Mutations in a minibinder against ribosomal protein uL23

The target is large ribosomal subunit protein uL23 from Anaeromyxobacter dehalogenans.

Target sequence: MNLAVQDVVKRPLITEKAERAREASRQYAFEVHRDATKIQVKQAVEKLFNVHVLDVRTAIARGKNKRVGRNVGRRPNWKKAYVTLKEGDTIALFEGT

Starting binder sequence: SEMERILRALRRWIRRKVRQHPRKAREIADFGGFMLAAGRQTGNPREHAAMAIDRINRIIAEQ

All structures and binding outcomes described here are computed predictions, not measurements.

The first mutant, A38M, lengthens an alanine in the binder's second helix that rests against target Phe49. It comes out far behind its parent, the starting design, in the prediction. No reliable bound arrangement emerges, and a likely reason is that methionine needs more room than this site offers.

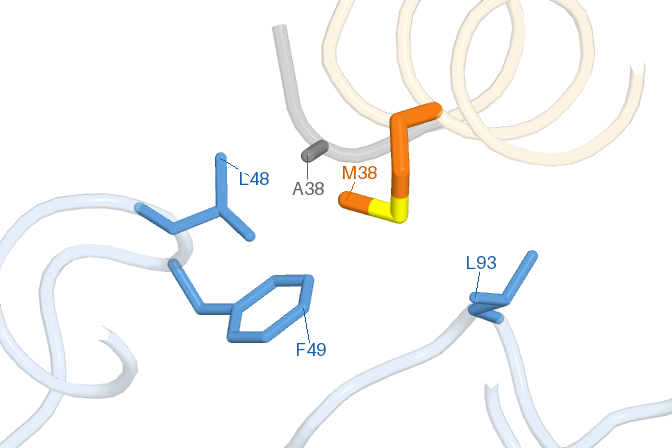
A38M beside target Leu48, Phe49 and Leu93, with the old side chain in gray, the new one in orange and target residues in blue. Each close-up shows one of several predicted models, with close polar atoms joined by dashes; a bond that most other predictions lack is treated as absent in the text.

H48Y replaces a histidine in the binder's third helix that lies against target Leu48 and hydrogen bonds to its backbone. The modelled interaction gets weaker. The mutant cannot be placed with confidence, perhaps because the larger ring fits poorly so close to the target's main chain.

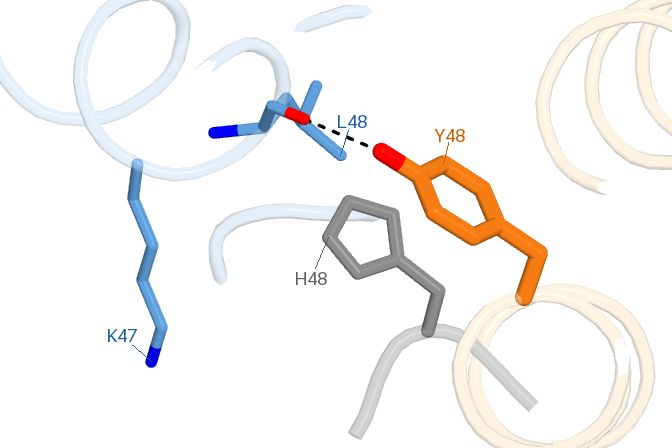
H48Y with target Lys47 and Leu48.

F34E puts a carboxylate in the second helix, where binder Phe34 touches target Val9, Pro12, Phe30, Leu48, Phe49 and Leu93. In the prediction this mutant falls far behind. Its position on the target is uncertain, but burying a charge among these nonpolar groups would probably be costly.

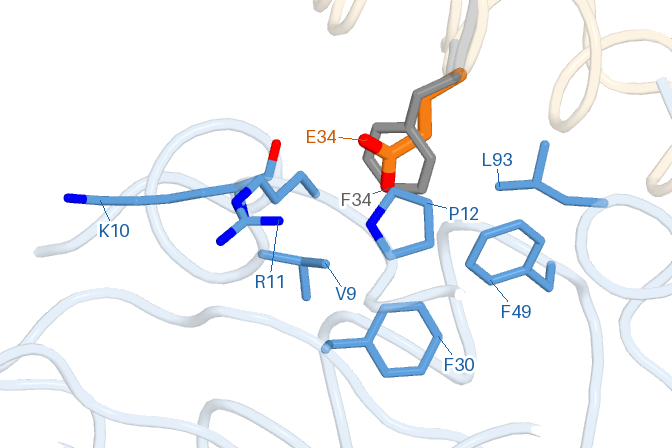
F34E, overlaid on the parent's pose, with target Val9, Pro12, Phe30, Phe49 and Leu93.

Binder Arg55, in the third helix, leans on target Gln6, and R55L makes it shorter and uncharged. The modelled interaction becomes much weaker, with no dependable picture of the complex. Arginine's reach and charge may suit the polar surface around target Gln6 and Asp7.

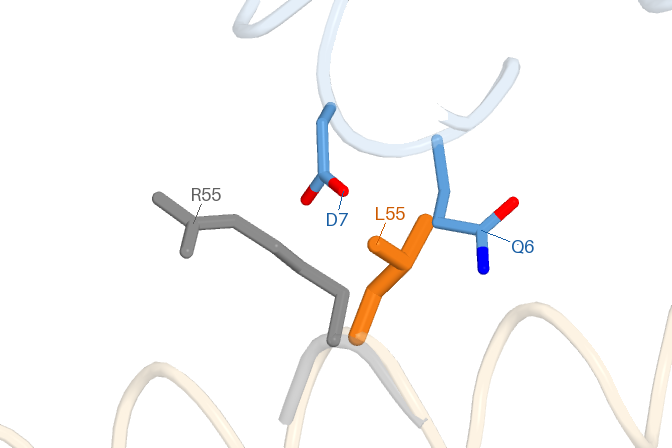
R55L, overlaid on the parent's pose, near target Gln6 and Asp7.

H48L returns to the binder histidine that contacts target Leu48 and bonds to its backbone. The mutant comes out far ahead in the prediction and becomes the parent. The new leucine only grazes target Leu48, but binder Phe34 gains contact with target Lys10, and binder Thr42 trades contact with target Phe49 for a hydrogen bond to the backbone of target Lys47. The benefit may be indirect, with removal of the ring letting nearby residues settle better.

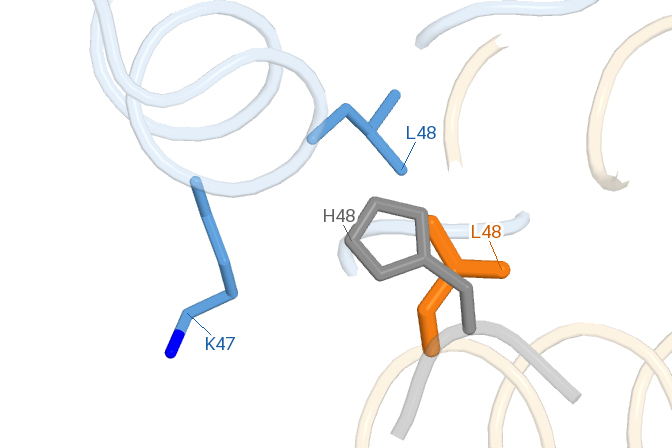
H48L with target Lys47 and Leu48.

On this new parent, Q41V alters a second-helix glutamine that lies against target Phe49 and hydrogen bonds to the backbone of target Phe49, Thr90 and Ala92. The modelled interaction weakens sharply, and the binder has no well-defined placement. Valine's side chain can form none of those bonds, which probably explains the loss.

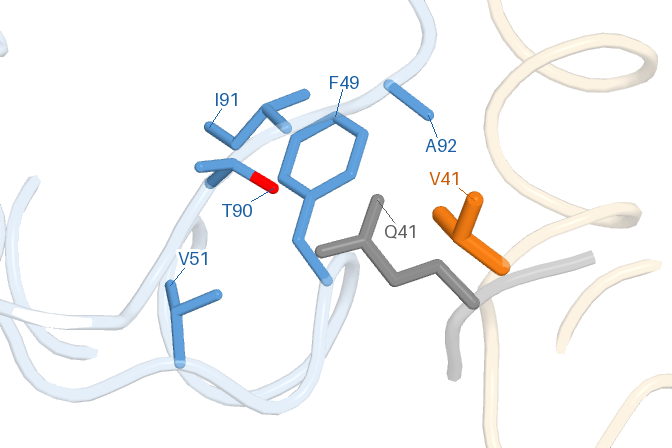
Q41V among target Phe49, Thr90 and Ala92.

E47D shortens a third-helix glutamate that rests against target Lys47 and forms a salt bridge with it. The prediction puts the mutant behind the parent. Aspartate keeps the salt bridge but loses the packing, suggesting that glutamate's extra methylene contributes alongside its charge.

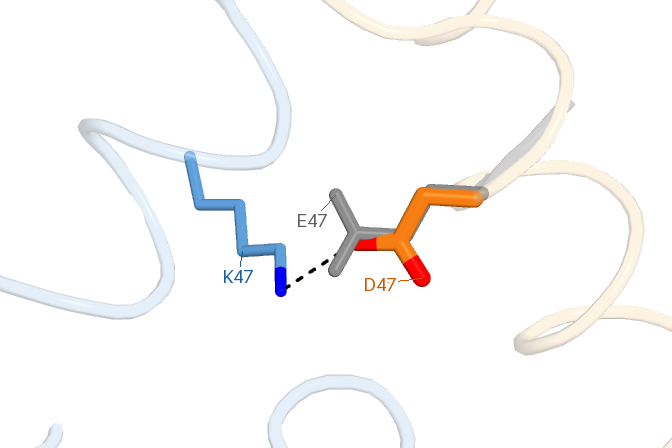
E47D opposite target Lys47.

T42S removes a methyl group from the binder's loop threonine, which hydrogen bonds to the backbone of target Lys47. The result is a weaker modelled interaction. Serine loses that bond and only brushes target Leu48. Threonine's branched shape may help hold the loop and its hydroxyl in position.

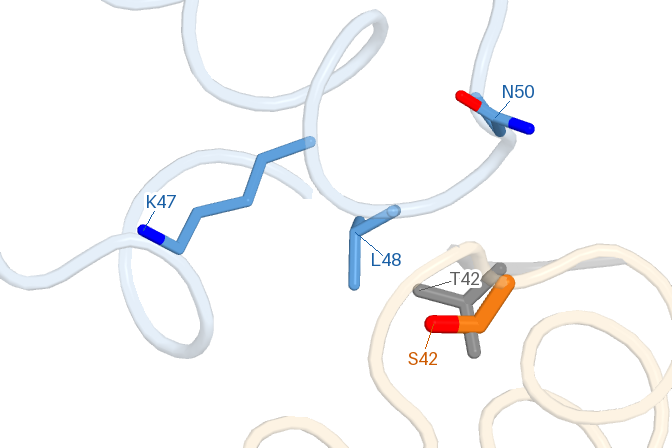
T42S near target Lys47, Leu48 and Asn50.

F34W enlarges the binder ring that now contacts target Val9, Lys10, Pro12, Phe30, Phe49 and Leu93. This mutant comes out behind in the prediction. Tryptophan adds target Arg11 and Leu48 but gives up Phe30, so the bulkier ring may spread across the patch without seating as well.

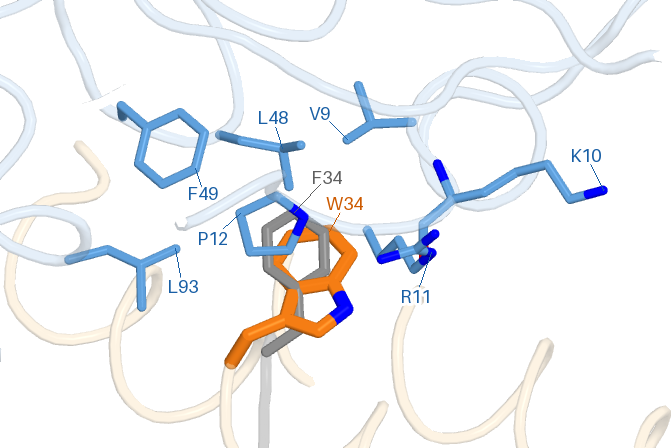
F34W against target Val9, Lys10, Arg11, Pro12, Leu48, Phe49 and Leu93.

Binder Asp54, in the third helix, hydrogen bonds to target Gln6, and D54N turns it into a neutral amide. The modelled interaction gets weaker. The bond survives and binder Ala38 gains target Leu48, but binder Phe34 loses target Lys10, and both Phe34 and Ala37 of the binder lose target Leu93. Removing the charge may shift how the whole binder sits.

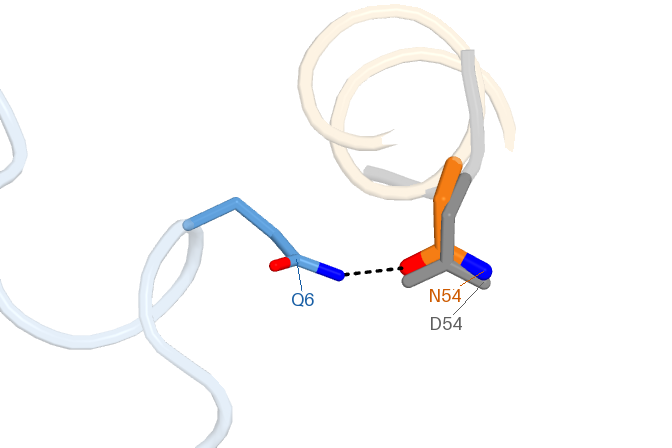
D54N beside target Gln6.

Q41N shortens the binder glutamine whose amide bonds to the backbone of target Phe49, Thr90 and Ala92. The mutant lands far behind in the prediction. Asparagine merely skims target Phe49, Asn50 and Ala92, and among other shifts binder Thr42 loses its hydrogen bond. Taken with Q41V, this suggests that the site needs both an amide and the length to deliver it.

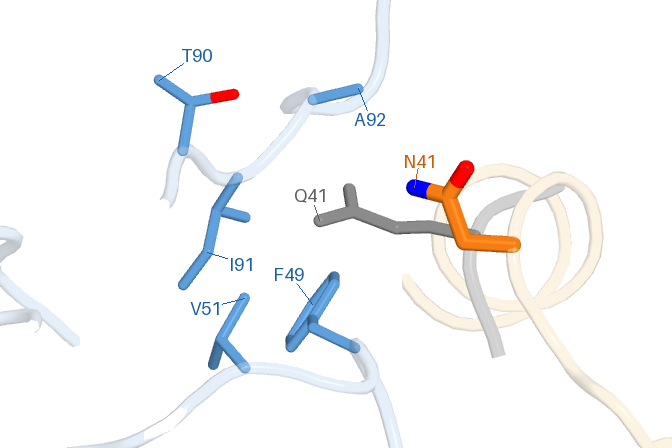
Q41N among target Phe49, Thr90 and Ala92.

D54I puts a branched hydrocarbon in place of the binder aspartate bonded to target Gln6. In the prediction, it falls behind the parent. Isoleucine makes no hydrogen bond and hardly reaches Gln6. Since asparagine keeps the bond and also trails, the missing negative charge is a plausible common cause.

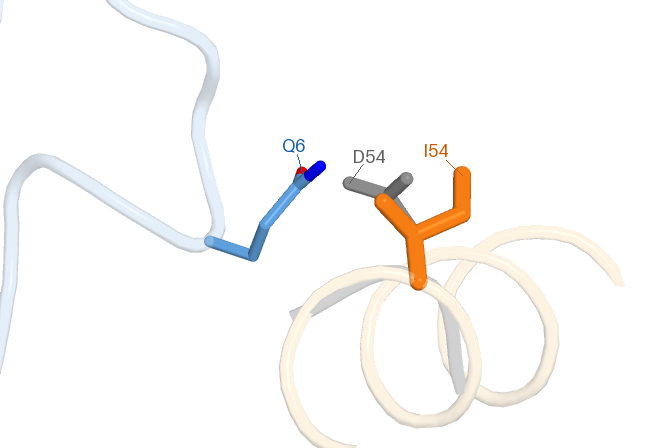
D54I beside target Gln6.

M51I changes a third-helix methionine that lies across target Val5 and Gln6. The modelled interaction gets much weaker, leaving no trustworthy set of contacts. Isoleucine branches right next to the backbone, which may crowd its neighbours where the helix meets the target.

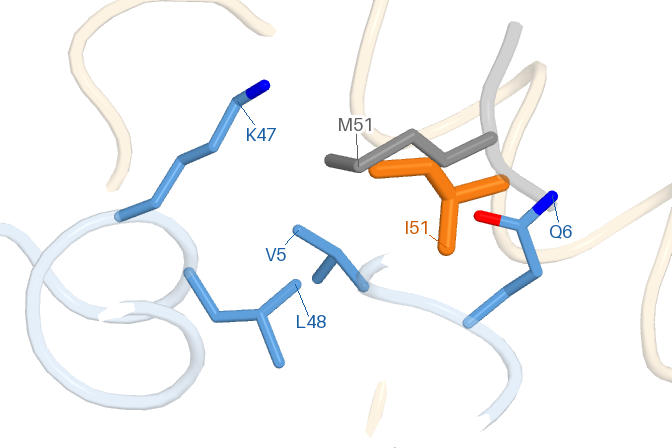
M51I with target Val5, Gln6, Lys47 and Leu48.

T42N swaps in an amide for the binder threonine bonded to the backbone of target Lys47. The prediction places it far behind. Yet asparagine bonds to the backbone of both target Lys47 and Leu48 and rests against Leu48, so the contacts do not explain the result.

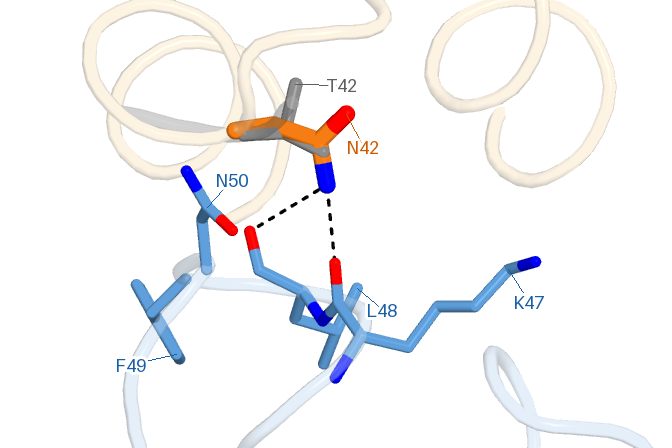
T42N near target Lys47, Leu48, Phe49 and Asn50.

A38P introduces proline at the binder alanine facing target Phe49. The modelled interaction is greatly weakened, and no convincing complex forms. Proline lacks the backbone hydrogen that a helix uses for bonding, so it probably distorts the segment carrying binder Phe34 and Gln41.

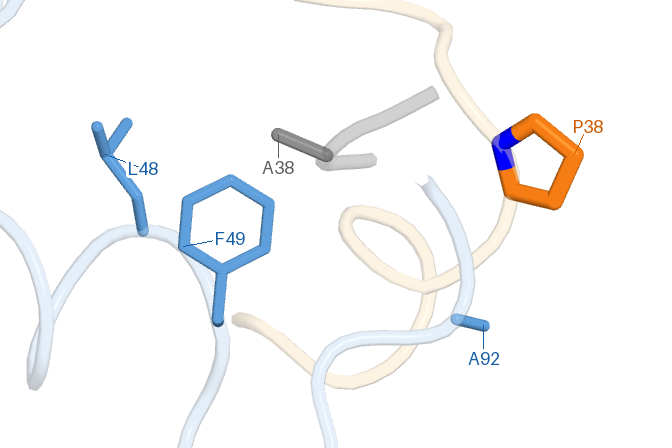
A38P, overlaid on the parent's pose, with target Leu48, Phe49 and Ala92.

A38S adds a hydroxyl to the same alanine against target Phe49. This mutant comes out far behind in the prediction. Serine still touches Phe49, but binder Phe34 and Ala37 lose target Leu93, and Phe34 also loses target Lys10. Binder Arg55 approaches the like charge of that lysine, while binder Arg11 gains a salt bridge to target Glu95. Even a small polar group seems to unsettle this close nonpolar fit.

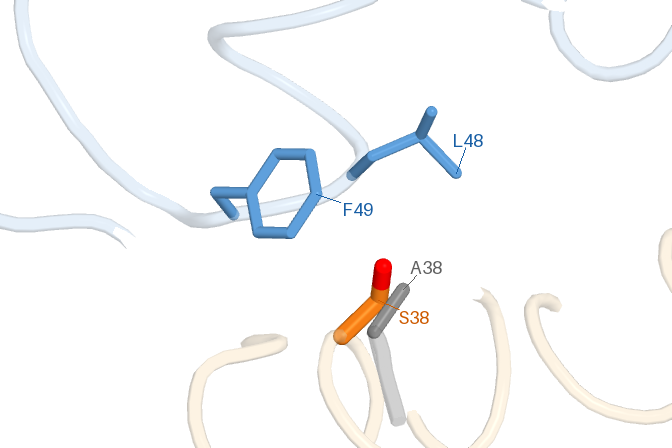
A38S beside target Leu48 and Phe49.

M35W places a broad ring at a second-helix methionine that contacts target Leu48. The modelled interaction becomes much weaker. Tryptophan keeps that contact and adds target Gln6, but binder Thr42 loses its bond to target Lys47. The added bulk may disturb the fit, though the contacts alone do not account for so large a drop.

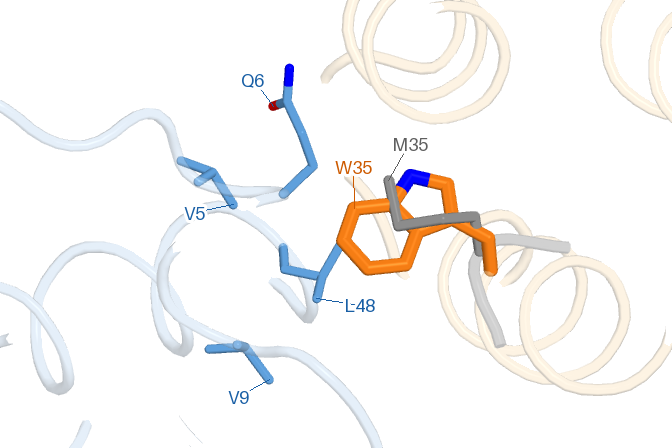
M35W with target Val5, Gln6, Val9 and Leu48.

F34M substitutes a flexible chain for the binder ring touching target Val9, Lys10, Pro12, Phe30, Phe49 and Leu93. The modelled interaction gets stronger, and this mutant becomes the parent. Methionine keeps target Val9, Lys10, Pro12 and Phe30, adds Arg11, and releases Phe49 and Leu93. Binder Asp30, Phe31 and Ala38 gain target Arg11, Lys10 and Leu48 respectively, while binder Thr42 loses its hydrogen bond. A pliable nonpolar chain may let the helix lie closer to the target strand that carries Lys10 through Pro12.

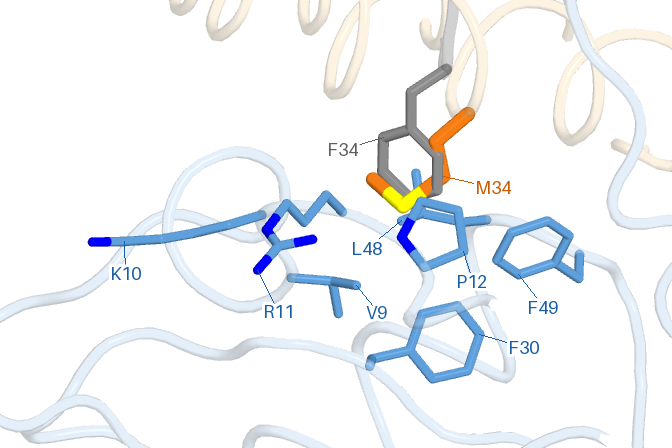
F34M against target Val9, Lys10, Arg11, Pro12, Phe30, Leu48 and Phe49.

M51L, made on the parent carrying F34M/H48L, replaces the binder methionine lying across target Val5 and Gln6. It comes out about level in the prediction, and the parent is kept. Leucine touches Gln6 but not Val5, which suggests that the Val5 contact is dispensable and that isoleucine's difficulty lies in where it branches.

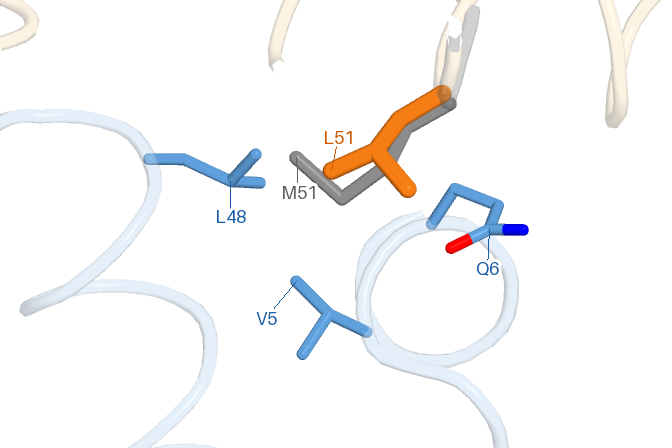
M51L with target Val5, Gln6 and Leu48.

The best design overall is F34M/H48L, which has a confidently modelled interface and comes out far ahead of the starting binder in the prediction.

Final binder sequence: SEMERILRALRRWIRRKVRQHPRKAREIADFGGMMLAAGRQTGNPRELAAMAIDRINRIIAEQ

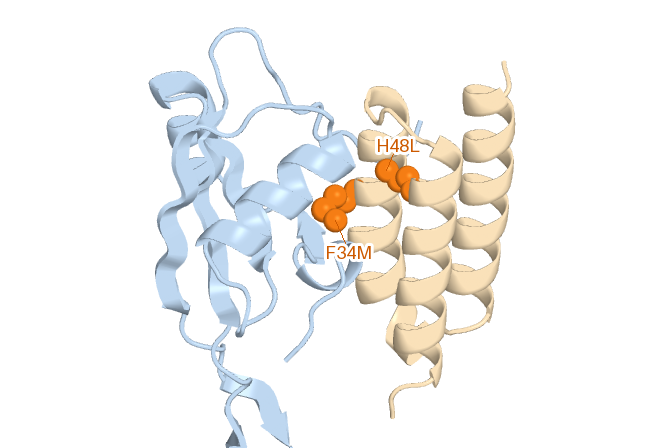
The whole final complex, with the target in pale blue, the binder in pale orange and the F34M/H48L side chains as orange spheres.

Against this target, the predictions favor a closely fitted nonpolar face on the binder's second helix. At position 34, facing target Val9 through Pro12 and Phe30, methionine does best, followed by phenylalanine, while tryptophan and especially glutamate are disfavored. Binder Met35 and Ala38 cover target Leu48 and Phe49, where the changes to avoid are a large ring at 35 and added length, a hydroxyl or proline at 38. In the third helix, leucine is preferred to histidine or tyrosine at binder position 48 despite making little contact, and position 51 accepts methionine or leucine but not isoleucine.

Around that face, the predictions favor polar side chains of the appropriate length and charge. Binder Gln41 reaches the backbone of target Phe49, Thr90 and Ala92, which neither shorter replacement manages. Binder Glu47 pairs with target Lys47, binder Asp54 bonds to target Gln6, and binder Arg55 and Arg58 form salt bridges with target Asp7, although Arg58 is untested by mutation. Threonine is preferred to serine or asparagine at binder position 42, even though its hydrogen bond is absent from the final model. Shortening the side chain at 41 or 47 and removing the charge at 54 or 55 all weaken the modelled interaction, and extra contacts alone are no assurance of a stronger one.